# Fitting a minibinder to an acyl carrier protein

The binder covers a mostly helical surface of the Ancylobacter acyl carrier protein, where aromatic and aliphatic side chains lie among charged and polar ones, beside an acidic loop.

Target sequence: MQTSLDSERVLRWIVIYLAVISGEDSETIDLDSHLSHFDIDSVDAVEMALQFETTFNRPIGAEFFLVSELTIRELAGRIVANAAGHHV

Starting binder: RRRRRRRRRRLKRILKDFMQELQKGDPEEAVLTFFDRLREVAKEEEEEEEEEEEEELAEVVSEEQKRKLVSTFKEDGYLDAMEYAVALARKVA

Co-folded model of the target and the binder:
Amino acid sequence: MQTSLDSERVLRWIVIYLAVISGEDSETIDLDSHLSHFDIDSVDAVEMALQFETTFNRPIGAEFFLVSELTIRELAGRIVANAAGHHV
Amino acid sequence: RRRRRRRRRRLKRILKDFMQELQKGDPEEAVLTFFDRLREVAKEEEEEEEEEEEEELAEVVSEEQKRKLVSTFKEDGYLDAMEYAVALARKVA
């Protein structure tokens, strides 16, 4: 089932933003890396949420980016699932 | 060490601001601001007296990079432009 929120675009955006936070090469970031690897603090999470809203034209809670045990792949899946529940 | 951490933090802020500005306004303006700030970071390594010469050289070299970043955004989109911007910032790091 296809949602209006493109999961591939969300995945790629997350990787790019995490590269911004960590200083790593975006091409070397493994989708099965856990968010804890990137040392995301609360300021990063709030700014990431605001940037997500601008990029994807829908709100998201900053707490999505603070669940440090998630992998990047799992985070993207949660975001897409949440957006699917948001649409009627 | 300590300079590297400060440098990384500044580059992180520059990239975050660029992400926001690229989506808000004129892509050319966002790119100009991004490159001006990258040059400021690069100048910190070269000492004070070389600052203006470094800026002039960076402007010549970065003009081609500015055009490519703008064209990447227009031709390939936001995410491709941000990938290129991350790569540029890493070269400054």
């Amino acid at each position: 089932m296809q949602t209006s929120l493109d999961s591939e675009r969300v995945l790629r955006w997350i990787v790019i933003y995490l590269a911004v936070i960590s200083g790593e090469d975006s091409e070397t970031i493994d989708l099965d890396s856990h968010l804890s690897h990137f040392d995301i603090d609360s300021v990063d999470a709030v700014e990431m949420a605001l940037q997500f809203e601008t990029t994807f034209n829908r709100p998201i809670g900053a707490e999505f980016f603070l669940v440090s045990e998630l992998t990047i792949r799992e985070l993207a899946g949660r975001i897409v699932a949440n957006a699917a529940g948001h649409h009627v | 060490r300590r300079r590297r951490r400060r440098r990384r933090r500044r580059l992180k802020r520059i990239l975050k601001d660029f992400m926001q500005e690229l989506q808000k306004g004129d892509p050319e303006e966002a790119v100009l601001t991004f490159f001006d700030r990258l040059r400021e970071v690069a100048k910190e390594e070269e000492e004070e007296e070389e600052e203006e010469e470094e800026e002039e050289l960076a402007e010549v070299v970065s003009e081609e990079q500015k055009r490519k970043l703008v064209s990447t955004f227009k031709e390939d989109g936001y995410l491709d432009a941000m990938e290129y911007a991350v790569a540029l910032a890493r070269k400054v790091a």

The 93-residue minibinder meets this surface with helix 1 (including positions 8–23) and helix 5 (including 78–90). Each step makes mutations in the incumbent, the best binder so far, and is judged against it. All structures and outcomes are computed, not measured, and may be mistaken.

## Step 1: K12R+L15Q+V86L

Binder Lys12 touches target Ile21 and pairs with Asp44, while binder Leu15 rests on target Val20, which binder Val86 only grazes. What do these replacements do?

Prediction: They are expected to reduce affinity. The arginine loses the salt bridge, and the leucine packs against target Ile16, Ala19 and Val20. The missing charge pair, or polar glutamine against Val20, may outweigh that added packing.

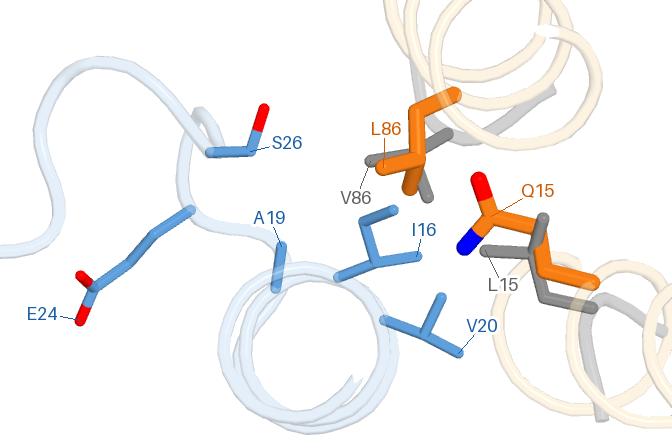
V86L and L15Q (old side chains gray, new orange) near target Ile16, Ala19 and Val20 (blue). Dashes in these pictures mark polar contacts in a single prediction; the text goes by what most predictions agree on, which may be fewer bonds.

## Step 2: R8Q+K16R+Q23S+M82F

Binder Arg8 and Gln23 hydrogen-bond to target Ser22 and Thr55, respectively. Binder Lys16 pairs with target Asp44 and Glu47, and binder Met82 skims target Ile16. How does changing all four fare?

Prediction: The variant badly underperforms in silico. Phenylalanine reaches target Trp13, Ile16, Tyr17 and Val20, but both hydrogen bonds vanish, as do the salt bridges from binder positions 13 and 16. Together, these losses may explain the drop.

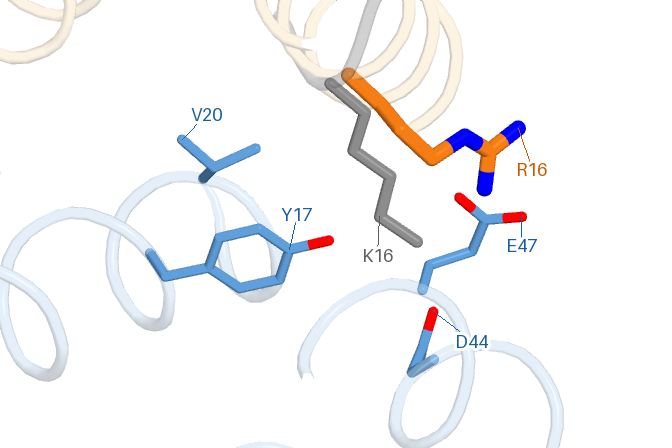
K16R near target Tyr17, Asp44 and Glu47.

## Step 3: K12M+M82E+R90L

Binder Lys12 pairs with target Asp44, Met82 lies near target Ile16, and Arg90 hydrogen-bonds to the backbone of target Gly23. What follows from redistributing charge?

Prediction: Binding is predicted to weaken sharply, and no reliable complex emerges. A carboxylate beside the target's hydrophobic patch is one possible cause.

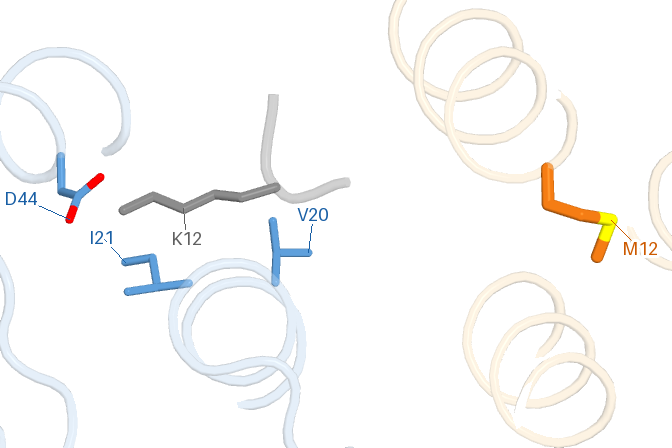
K12M laid onto the incumbent's pose, near target Ile21 and Asp44.

## Step 4: R13L+D80E+E83T+R90M

Binder Arg13 pairs with target Glu47, binder Asp80 and Glu83 share target Arg12, and binder Arg90 lies along the acidic loop. How does a less charged interface do?

Prediction: A large loss of affinity is expected. Binder Glu80 keeps its salt bridge and Met90 still meets the loop, but positions 13 and 83 lose their charge pairs, probably at a cost.

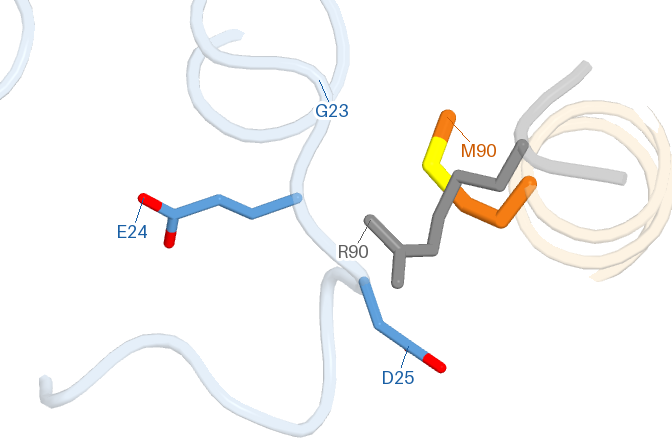
R90M beside target Gly23, Glu24 and Asp25.

## Step 5: K16L+Y78F+A93N

Binder Lys16 lies against target Tyr17 while pairing with Asp44 and Glu47. Binder Tyr78 hydrogen-bonds to target Gln51, and Ala93, in a binder loop, has no lasting contact. What happens without the amine and hydroxyl?

Prediction: The mutations are predicted to strengthen binding, and all three are carried forward. Binder Leu16 packs against target Tyr17 and Val20, Phe78 stays on target Thr55, and Met19 gains target Trp13. Burying more hydrophobic surface plausibly repays the lost polar bonds, though no mutation is tested alone.

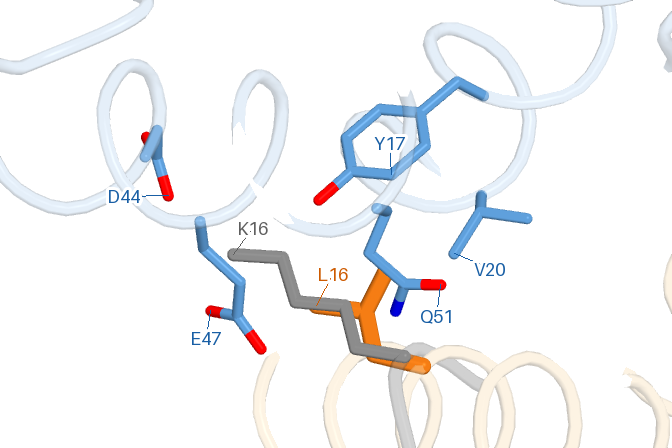
K16L among target Tyr17, Val20, Asp44 and Glu47.

## Step 6: L16V+Q23E+V86I

Binder Leu16 covers target Tyr17 and Val20, Gln23 bonds to the side chain and backbone of target Thr55, and Val86 grazes target Val20. Do close substitutes matter?

Prediction: This design underperforms in silico. Isoleucine gains packing against target Val20, but the shorter valine nearly loses its contacts, and glutamate cannot donate the backbone hydrogen bond. Either loss could be responsible.

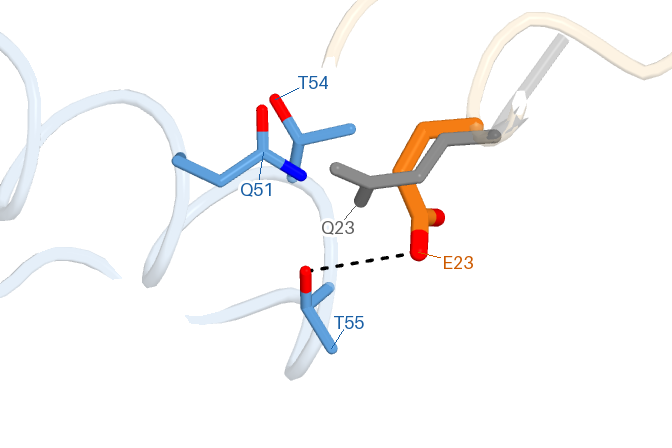
Q23E near target Gln51, Thr54 and Thr55.

## Step 7: L15W+M19L+L79Y+E83Y

Binder Leu15, Met19 and Leu79 together cover target Trp13, Ile16, Tyr17 and Val20, while binder Glu83 pairs with target Arg12. How are added aromatic rings received?

Prediction: They come with a steep expected drop in affinity. The binder cannot be placed with confidence, so crowding and a lost charge pair are only guesses at the cause.

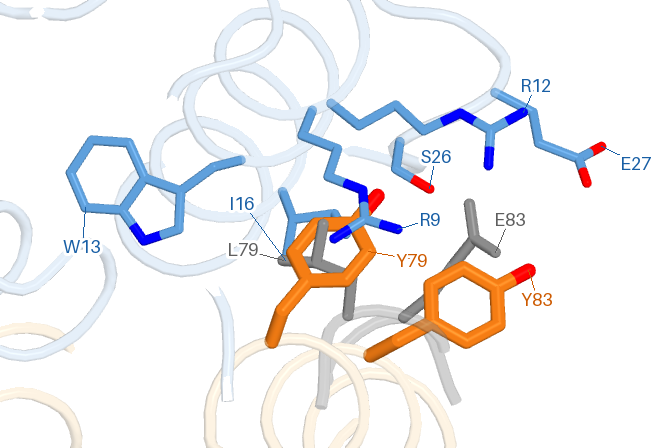
L79Y and E83Y near target Arg12, Trp13 and Ile16.

## Step 8: L15F+Q23L+F78I

Binder Leu15 touches target Val20, while binder Gln23 and Phe78 both meet target Thr55. What does this nonpolar set do?

Prediction: It is predicted to weaken binding greatly. Binder Phe15 still touches target Val20, but Leu23 makes no hydrogen bonds and Ile78 hardly reaches the target. A looser hold on target Thr55 is a likely contributor.

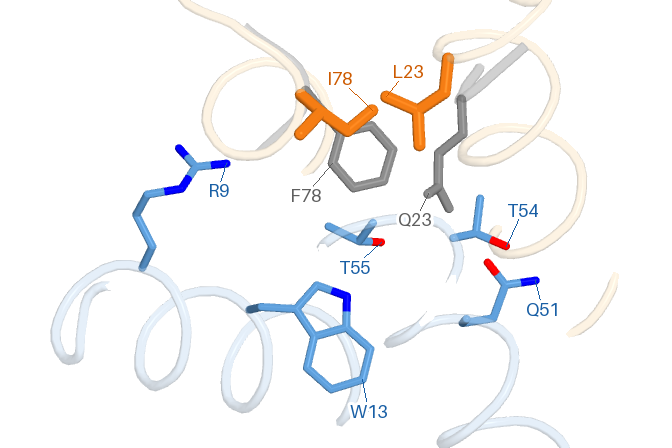
Q23L and F78I near target Thr54 and Thr55.

## Step 9: R2P+E54G+L79F+R90V

Binder Leu79 sits among target Arg9, Arg12, Trp13 and Ile16, and binder Arg90 bonds to target Gly23. Binder Arg2 (helix 1) and Glu54 (helix 3) lack stable contacts. Where does this combination land?

Prediction: It outperforms the incumbent in silico and replaces it. Binder Phe79 keeps leucine's partners and adds target Thr55, while binder Met82 and Glu83 settle against target Ile16. Binder Val90 loses the hydrogen bond but still touches the loop. Fuller packing along helix 5 may explain the gain, although the four effects cannot be separated.

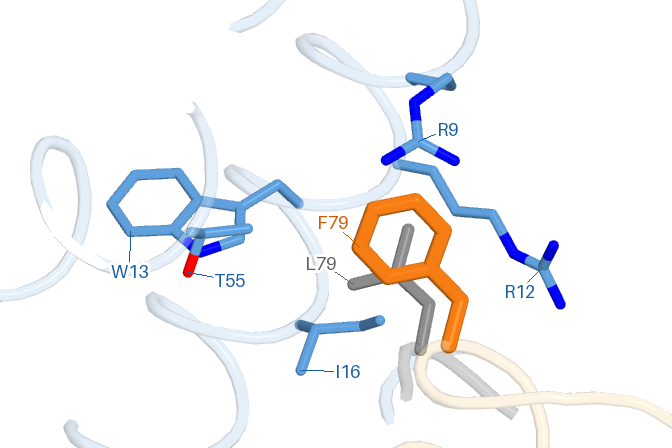
L79F among target Arg9, Arg12, Trp13, Ile16 and Thr55.

## Step 10: L16N+Q20R+D80S+E83S

Binder Leu16 covers target Tyr17 and Val20, Gln20 brushes target Gln51, and the two acids hold target Arg12. How do these polar replacements compare?

Prediction: They are expected to reduce affinity substantially. Binder Asn16 and Ser83 hydrogen-bond to target Tyr17 and Ser26, respectively, apparently too little to replace the Val20 packing and both bridges to Arg12.

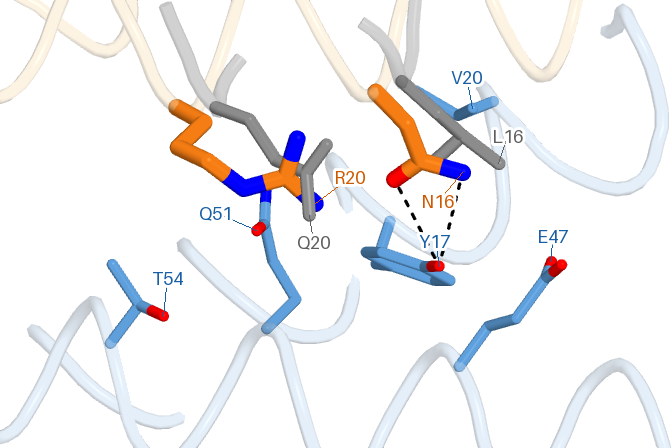
L16N and Q20R near target Tyr17, Val20 and Gln51.

## Step 11: K12W+R13N+M19W+E83L

Binder Lys12, Arg13 and Glu83 pair with target Asp44, Glu47 and Arg12, respectively, and binder Met19 lies on target Trp13 and Tyr17. What comes of trading charge for bulk?

Prediction: The design underperforms severely in silico, with no dependable binding mode. Removing three salt bridges while accommodating two tryptophans may be too disruptive.

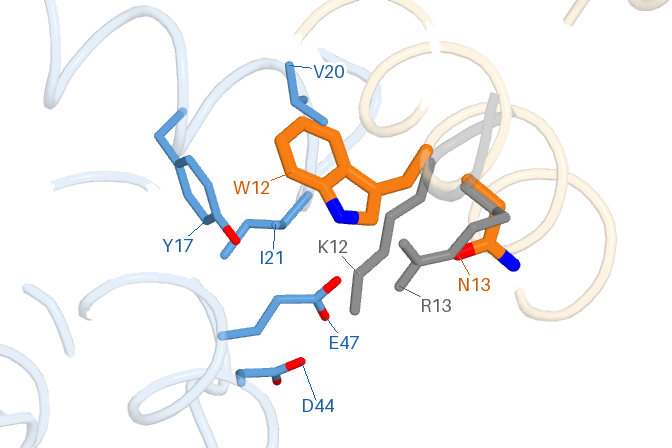
K12W and R13N laid onto the incumbent's pose, near target Asp44 and Glu47.

## Step 12: Q20E+D80N+E83R

Binder Gln20 lightly touches target Gln51, while binder Asp80 and Glu83 pair with target Arg12. What if one acid is neutralized and the other reversed?

Prediction: Much weaker binding is predicted. Binder Glu20 remains marginal, and Arg83 finds a salt bridge with target Glu27. That seemingly cannot compensate for stripping target Arg12 of both partners.

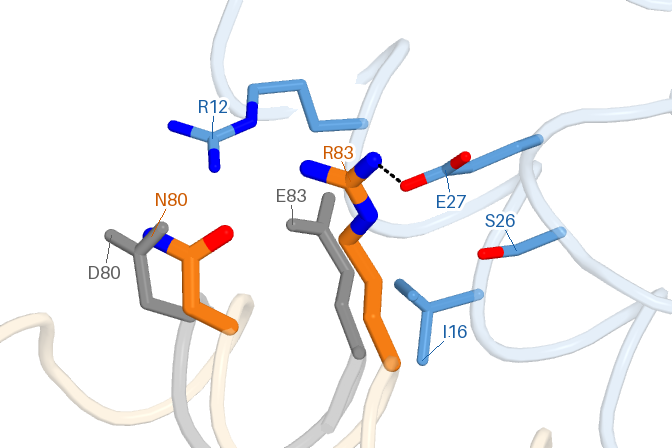
E83R and D80N near target Arg12 and Glu27.

## Step 13: F78Y+F79D+D80E+M82A

Binder Phe78 skims target Thr55, binder Phe79 and Met82 share target Ile16, and Asp80 pairs with target Arg12. How does remodelling this stretch of helix 5 turn out?

Prediction: Affinity is expected to fall steeply, and the model finds no convincing placement. Aspartate and alanine would remove much of the helix's nonpolar contact, a plausible cause.

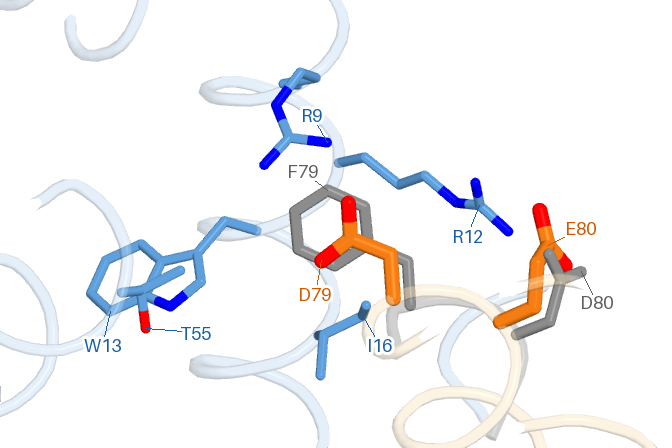
F79D and D80E laid onto the incumbent's pose, near target Arg12, Trp13 and Ile16.

## Step 14: L15Y+L16H+E83W+V86F

Binder Leu15 and Leu16 meet target Val20, with binder Val86 nearby, and Glu83 pairs with target Arg12. What does a ring at each position do?

Prediction: The set is predicted to weaken binding drastically. Without a trustworthy complex, overcrowding around target Val20 remains a conjecture.

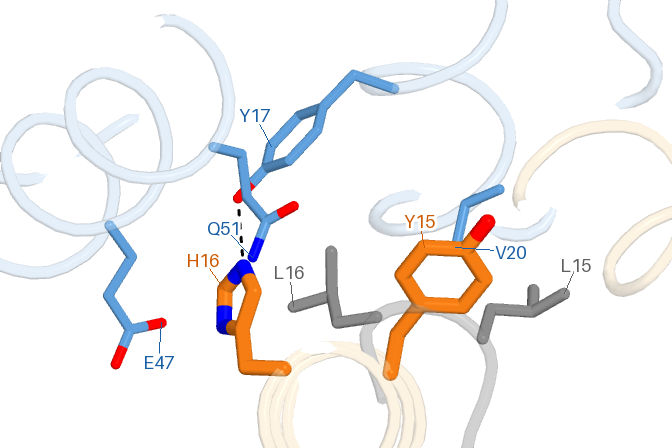
L16H and L15Y near target Tyr17 and Val20.

## Step 15: Q23H+A30V+S62T

Binder Gln23 touches target Thr54 and hydrogen-bonds to Thr55. Binder Ala30 (helix 2) and Ser62 (a loop) make no persistent contact. Does anything shift?

Prediction: Expected affinity is essentially unchanged, so the incumbent stays. Histidine reproduces glutamine's packing and hydrogen bond, which probably explains the tie.

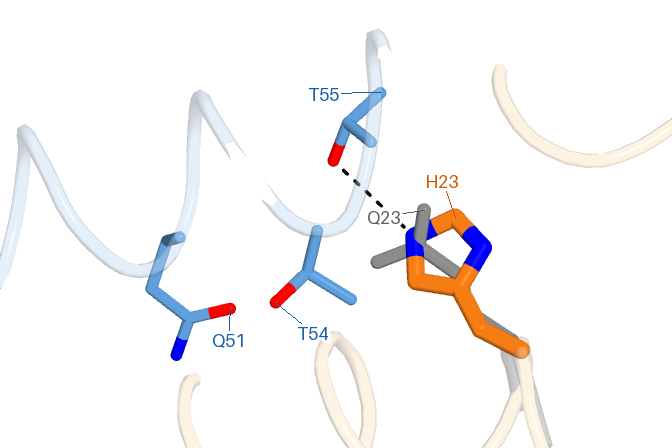
Q23H beside target Thr54 and Thr55.

## Step 16: K12E+F79W+V90L

Binder Lys12 pairs with target Asp44, Phe79 nestles against target Trp13 and its neighbors, and Val90 touches the acidic loop. What about a charge reversal and two larger side chains?

Prediction: The variant underperforms by a wide margin in silico, and its placement is uncertain. Glutamate may repel target Asp44, and tryptophan may overfill its site.

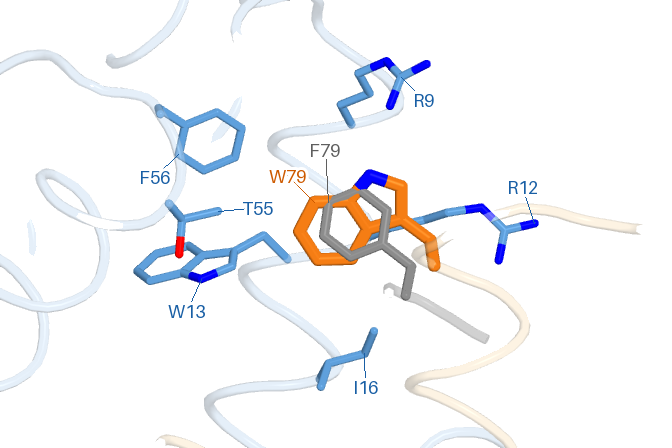
F79W near target Arg9, Trp13 and Thr55.

## Step 17: L15M+M19Q+Q23H

Binder Leu15 rests on target Val20, Met19 on target Trp13 and Tyr17, and Gln23 on target Thr54 and Thr55. How do these similarly sized replacements fare?

Prediction: They are expected to reduce affinity sharply. Binder Met15 keeps its contact, but Gln19 leaves the aromatic rings to bond with target Gln51 and Thr55, and binder His23 lacks the Thr55 bond. Since Q23H is tolerated in step 15, M19Q is the leading suspect.

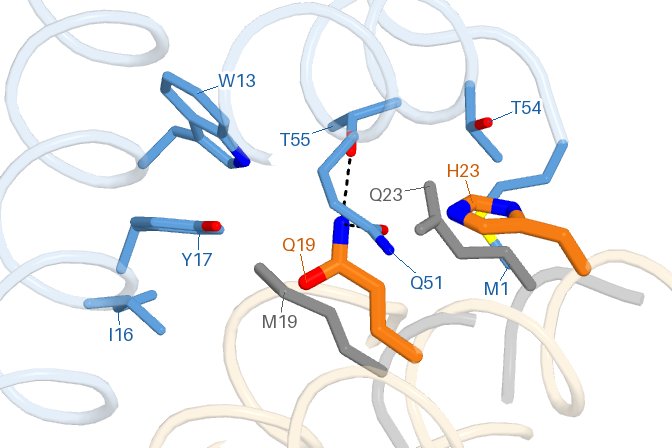
M19Q and Q23H near target Trp13, Tyr17, Gln51 and Thr55.

## The final design: R2P+K16L+E54G+Y78F+L79F+R90V+A93N

The best design is the incumbent from step 9, which includes the mutations of step 5. It is predicted to bind more strongly than the starting binder, with a confidently modelled interface.

Final sequence: RPRRRRRRRRLKRILLDFMQELQKGDPEEAVLTFFDRLREVAKEEEEEEEEEEGEELAEVVSEEQKRKLVSTFKEDGFFDAMEYAVALAVKVN

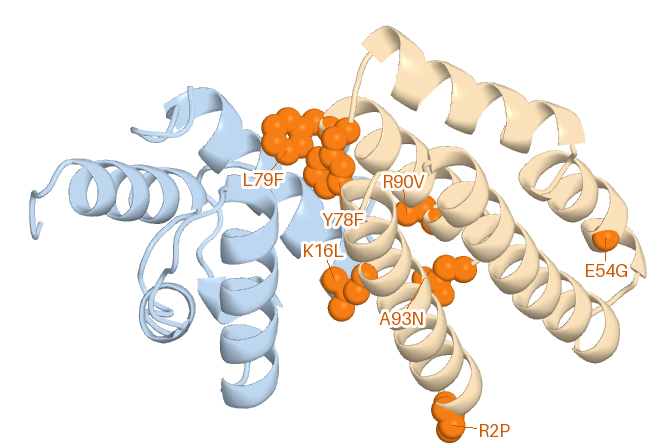
The final complex, with the target pale blue, the binder pale orange and the mutated side chains as orange spheres.

## What this target wants

The predictions favor a hydrophobic center over target Trp13, Ile16, Tyr17 and Val20, supplied by binder Leu15, Leu16, Met19, Phe79 and Met82. Around it, they favor matched charges: basic side chains at binder positions 12 and 13 for target Asp44 and Glu47, and acids at 80 and 83 for target Arg12. Binder position 23 suits glutamine or histidine that can hydrogen-bond to target Thr55, while valine at 90 suffices beside the acidic loop.

Designs fare worse in silico when they put polar groups in the center, add several bulky rings at once, or give up the salt bridges to target Arg12. Because every step combines mutations, these preferences are inferences from patterns across the designs.